# Mutating a minibinder against the bacillibactin transport regulator

A phenylalanine sits in the middle of the binding site on the bacillibactin transport regulator from Eubacteriales, with a leucine- and isoleucine-bearing helix to one side and an arginine and a loop to the other.

Target sequence, possibly one domain of the protein: MGVSNNIHVSPNYLSALIKKETGASFVDLLTKKRIETARELVLGSAMKMREIAERCGYSDQHYFSYCFKKYCGMSPNAMRQEKESL

Starting minibinder, 93 residues: SEEEELKLLAAVEKLAANTVRQLRNLAKYVNLDMARELYNFAENLVRKYFGIAISIVKSPKIKRKIEEGRKSALKKLREILEEKEREHERRRQ

Co-folded model of the target and the binder:
Amino acid sequence: MGVSNNIHVSPNYLSALIKKETGASFVDLLTKKRIETARELVLGSAMKMREIAERCGYSDQHYFSYCFKKYCGMSPNAMRQEKESL
Amino acid sequence: SEEEELKLLAAVEKLAANTVRQLRNLAKYVNLDMARELYNFAENLVRKYFGIAISIVKSPKIKRKIEEGRKSALKKLREILEEKEREHERRRQ
Repeated sequence: MGVSNNIHVSPNYLSALIKKETGASFVDLLTKKRIETARELVLGSAMKMREIAERCGYSDQHYFSYCFKKYCGMSPNAMRQEKESL
Repeated sequence: SEEEELKLLAAVEKLAANTVRQLRNLAKYVNLDMARELYNFAENLVRKYFGIAISIVKSPKIKRKIEEGRKSALKKLREILEEKEREHERRRQ
């Protein structure tokens, strides 16, 4: 982008930047950070999934598992089971 | 050009609508601490892009519409957070 090399912003440039932000879910950005913490707890502790979900800001365990699978590629239970099956 | 500025108005309006929708949908699944963090992010996003748009738009009519959209979006975001706060208070009592 030319913003760093330009001291002003055109309406067309700003419109394109906004369209990119509109297409990106702000939920995804914040959720990714929290799921990274959840992954550490899944792999590094014996905490129950309900406890991990609540600690990471989720009041719904099913939704937590959905977000976890979306960002990590598998459910929290599957990830813990896979680690234990080395 | 006015055509470019109208496209910018449409862009910030769509950003606001998507941002409000995302917060409203997520508030159902998260606790109050996460809801506040999502609200802060959403508020900053709206203020950032509407602020830049207001600063570069020359048409007074389009500028007023952008300011009206910002006010409306911020109000909706705050209402979603306030409802979550009331739910939290009910459960404590």

All structures here were modelled, and all outcomes were predicted from them rather than measured.

In the starting complex, that phenylalanine, target F26, lay against both helix 1 and helix 2 of the binder. The binder's connecting turn met the target loop from G57 to D60, while the far ends of the two helices covered target P11, L14 and I18. Each mutant was made from the best design so far, the current lead, and compared with it.

1. M34N ranked lower than the starting design. The methionine, early in binder helix 2, had rested against target R34, G57 and Y58, and with asparagine there the binder could not be placed reliably. A short polar side chain was probably a poor substitute for that long nonpolar one.

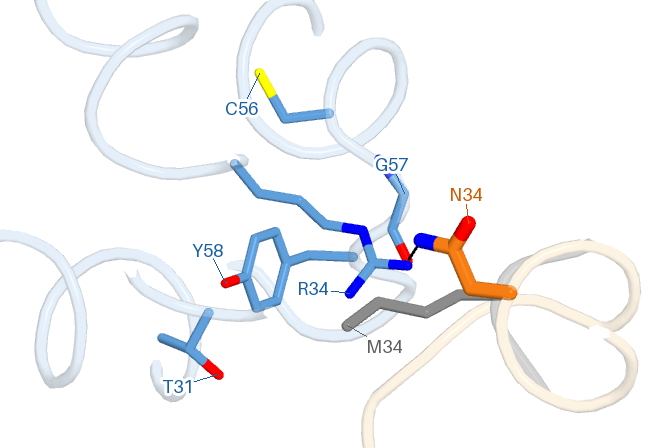
M34N beside target R34, G57 and Y58, with the old side chain in gray, the new one in orange and target residues in blue. Here and below, any dashes link polar atoms that lie close in one sampled model; the text goes by what most predictions agree on, which may be fewer bonds.

2. K7D+L8F+A11D was far less likely to bind, by the model. In binder helix 1, K7 had grazed target S15, L8 had covered target P11 and L14, and A11 had fitted against target S15 and I18. No dependable complex emerged. Burying a charge in place of the small alanine may have been costly, but the mutations were not separated.

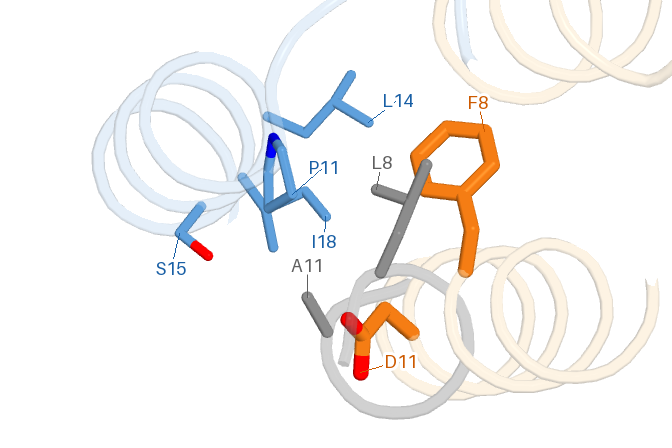
L8F and A11D near target P11, L14, S15 and I18.

3. E5D+L45I+I52T was predicted to bind more weakly. Binder D5 lost a marginal contact with target P11, I45 gained target F26, and T52 still met target L14. Elsewhere, binder T19 left target F26, and binder Q22 lost its hydrogen bond to target S25. These shifts, or the more polar threonine beside a leucine, may have outweighed the gain.

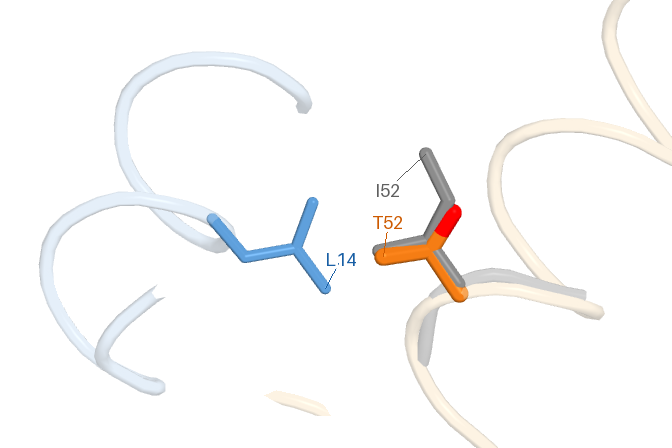
I52T next to target L14.

4. L15R+V30S+I52V ranked far lower, leaving the starting design in the lead. Binder L15 had lain against target I18, E21 and T22, the V30 backbone had hydrogen-bonded to target S59, and I52 had touched target L14. The mutant's placement was uncertain. Each mutation reduced hydrophobic character, a plausible shared cause.

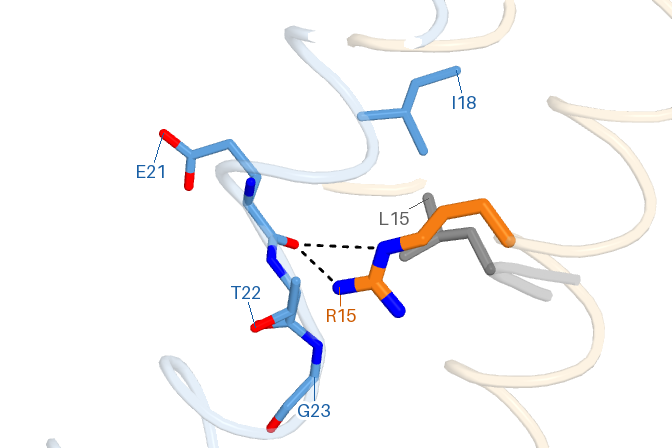
L15R with target I18, E21, T22 and G23.

5. F41M was predicted to bind far more tightly and became the current lead. The phenylalanine in binder helix 2 had contacted only target F26, whereas methionine reached target L30 too. Binder M34 also gained target L30, and D33 formed a salt bridge with target R34. Binder Q22 traded target S25 for A24, and L15 left target T22. The flexible chain probably fitted this nonpolar patch better than a rigid ring, letting its neighbours settle.

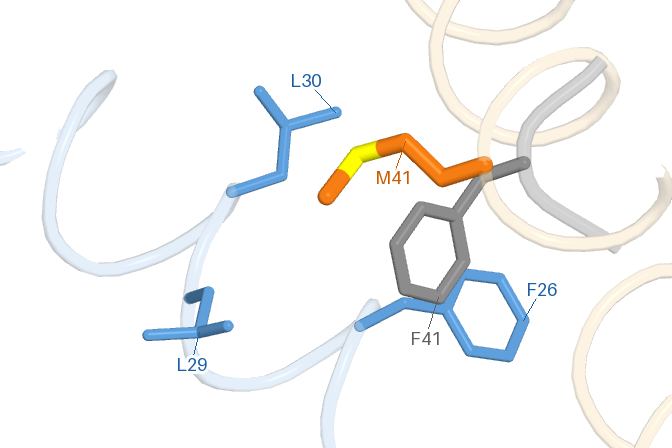
F41M beside target F26, L29 and L30.

6. A11Y+N18Y+Y29I was expected to reduce affinity greatly. Binder A11 had sat against target S15 and I18, and N18 had hydrogen-bonded to the target T22 backbone. Binder Y29 had leaned on target D60 and Y63 while its backbone bonded to target S59 and D60. The model found no trustworthy arrangement, so crowding by the new rings and loss of the old one remained only possible causes.

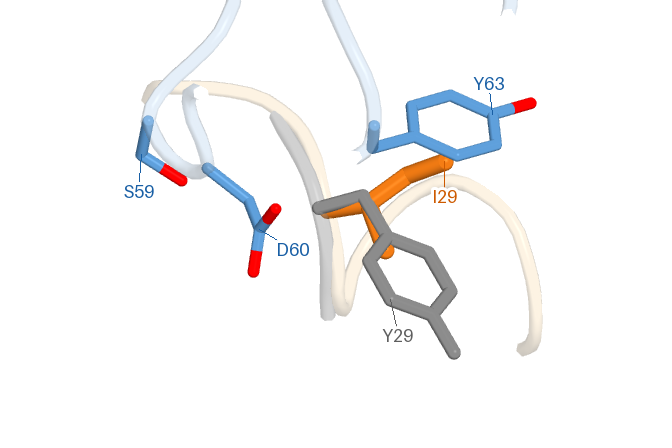
Y29I near target S59, D60 and Y63, with the mutant laid onto the earlier design's pose.

7. I52L ranked about level with the current lead and was not kept. Either side chain in binder helix 2 met target L14, suggesting that this hydrophobic contact did not depend on where the chain branched.

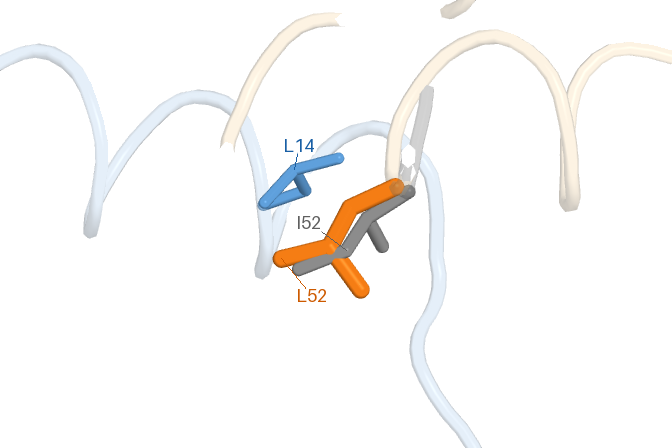
I52L next to target L14.

8. V30L was less likely to bind, by the model. This binder loop residue kept its backbone hydrogen bond to target S59 and added contact with target Y58. The contacts did not explain the decline, a reminder that touching more of the target need not help.

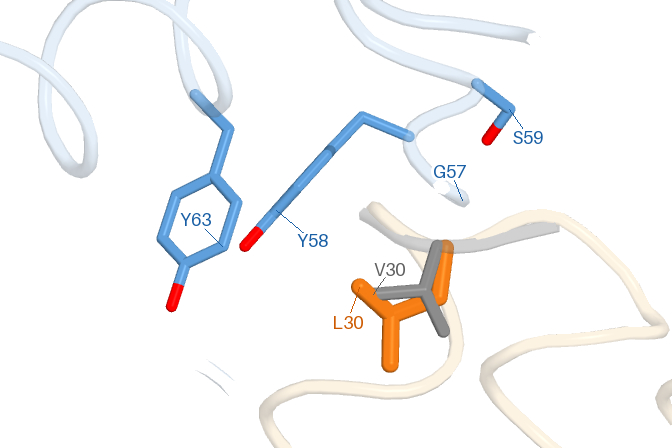
V30L with target G57, Y58, S59 and Y63.

9. M41Y+I52L+S55A was predicted to bind more weakly. Binder Y41 kept target F26 but lost L30, and binder M34 lost target L30 as well. Binder L52 still met target L14, and position 55 had no lasting contact either way. Since I52L alone had been neutral, the return of a ring at position 41 was the likeliest cause.

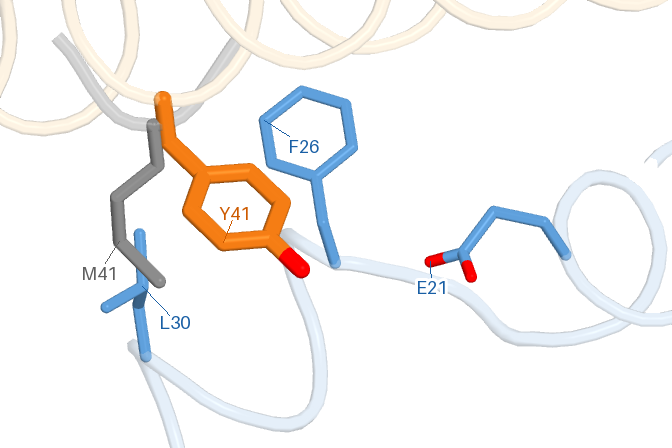
M41Y beside target E21, F26 and L30.

10. L38A+N40R+I56H ranked higher and became the current lead, with F41M retained. Binder L38 had pressed on target F26, V27 and L30, whereas alanine only skimmed F26 and L30. Position 40 made no steady contact, and H56 kept target L14 but not P11. Binder V12 newly reached target I18 and L23 reached target F26, although Y49 left target L14. A smaller residue 38 may have let helix 1 settle closer, but no single mutation could be credited.

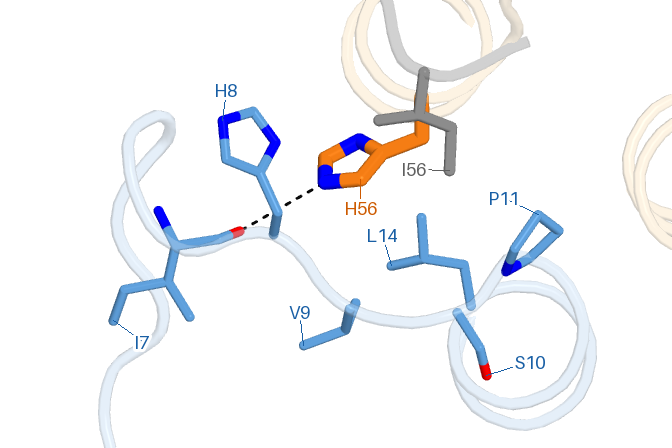
I56H near target V9, P11 and L14.

11. A42Y was far less likely to bind, by the model. The alanine in binder helix 2 had sat directly against target F26, yet tyrosine only brushed target F26 and V27. Other contacts rearranged, with binder V12 losing target I18 and Q22 losing target A24. The ring probably could not fit the space that suited a methyl group.

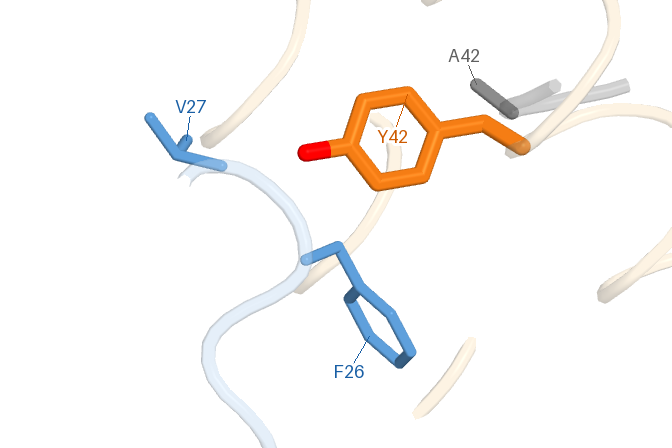
A42Y with target F26 and V27.

12. K7Q left predicted affinity essentially unchanged and was set aside. Both lysine and glutamine in binder helix 1 made only glancing contact with target N12 and S15, so the positive charge seemed to matter little at this edge.

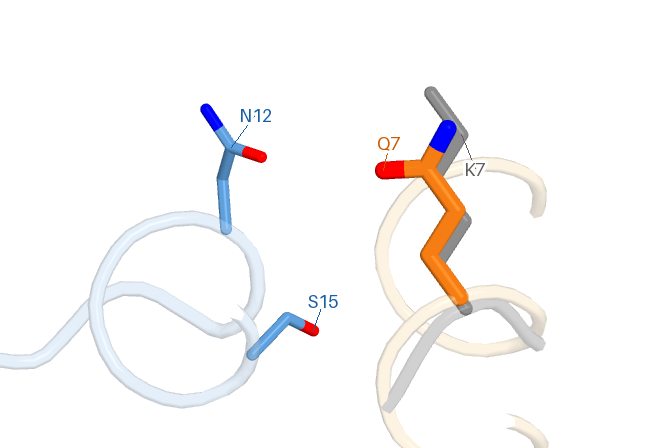
K7Q beside target N12 and S15.

13. L15I ranked about the same, and the current lead stood. Like leucine, isoleucine lay against target I18 and E21. Binder A11 lost target S15 while L45 gained target F26, but a nonpolar residue of equal size apparently served equally well.

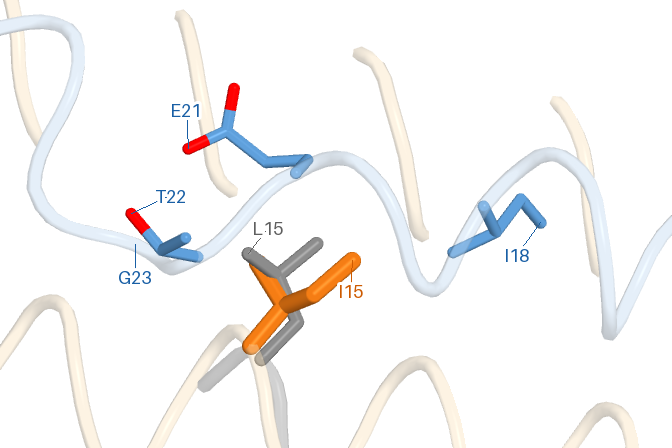
L15I near target I18, E21, T22 and G23.

14. L15K+V30F+D33Q was predicted to bind far more weakly. Binder K15 hydrogen-bonded to the backbone of target I18 and E21, but binder A11 and V12 both lost target I18. Binder F30 met target L30 instead of Y58, and Q33 gave up the salt bridge to target R34. The new polar contacts, including a salt bridge from binder K48 to target E21, apparently did not repay these losses.

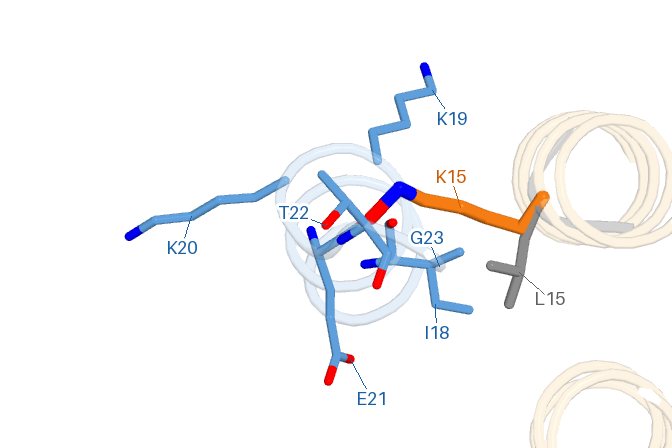
L15K beside the target stretch from I18 to G23.

15. L8I was about as likely to bind as the current lead, by the model, and was not adopted. Isoleucine preserved the contacts with target P11 and L14. A backbone hydrogen bond to target S15 disappeared at no evident cost.

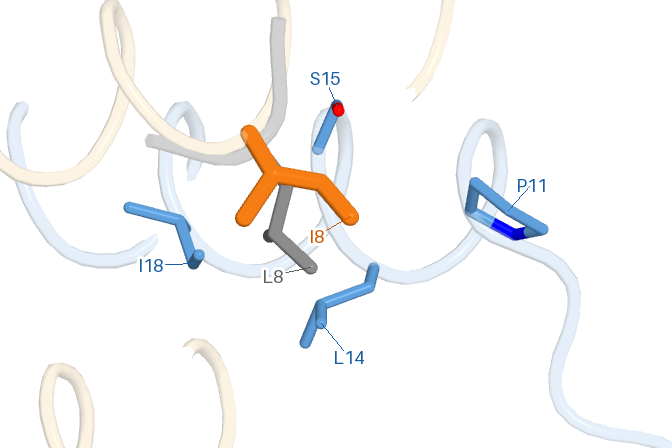
L8I with target P11, L14, S15 and I18.

16. D33E was expected neither to enhance nor to reduce affinity, and was not kept. Both acids formed a salt bridge with target R34, whose flexible side chain could presumably accommodate either length.

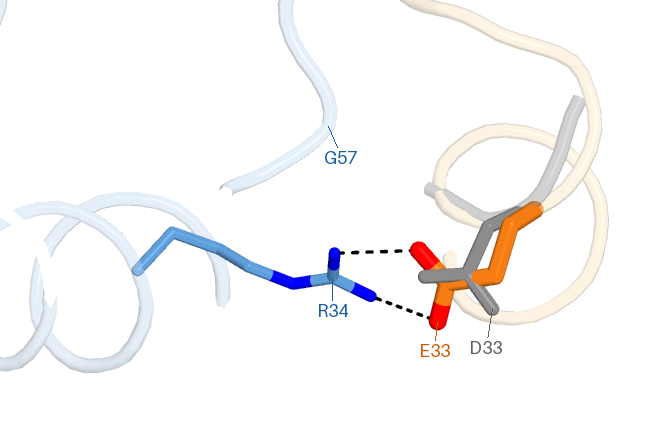
D33E near target R34 and G57.

The best design overall was mutant 10, which carried F41M+L38A+N40R+I56H and ranked far higher than the start, with a confidently modelled interface.

Final sequence: SEEEELKLLAAVEKLAANTVRQLRNLAKYVNLDMAREAYRMAENLVRKYFGIAISHVKSPKIKRKIEEGRKSALKKLREILEEKEREHERRRQ

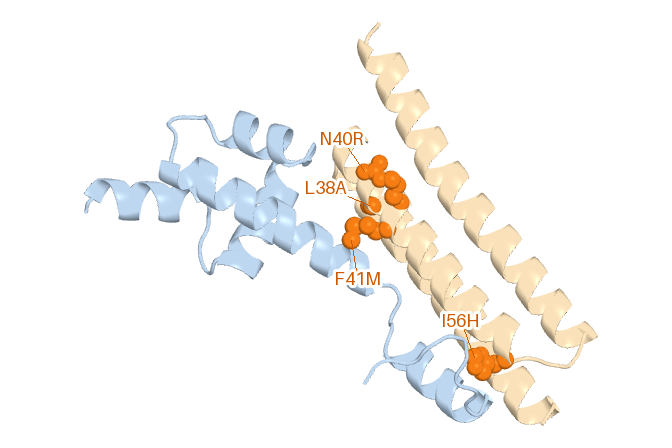
The whole final complex, with the target in pale blue, the binder in pale orange and side chains that differ from the start as orange spheres.

The predictions favored a binder that surrounded target F26 without crowding it, using T19, Q22, L23, M41 and A42. The clearest preferences were a flexible methionine at binder position 41, which finally reached target F26, L29 and L30, and a small residue at 42. Aromatic rings fared worse at both. Alanine at 38, arginine at 40 and histidine at 56 were supported only as a group.

Along target P11, L14 and I18, the model favored aliphatic residues at binder positions 8, 15 and 52, with leucine and isoleucine interchangeable, and alanine stayed at 11. At the other end, binder Y29, V30 and N31 held the target loop through backbone hydrogen bonds, with valine preferred to leucine at 30 and methionine to asparagine at nearby 34. Acids at binder positions 33 and 37 paired with target R34. Combinations that put charged or polar groups on the nonpolar contacts, or bulky rings in place of small residues, ranked lower and appeared best avoided, although their individual costs were not resolved.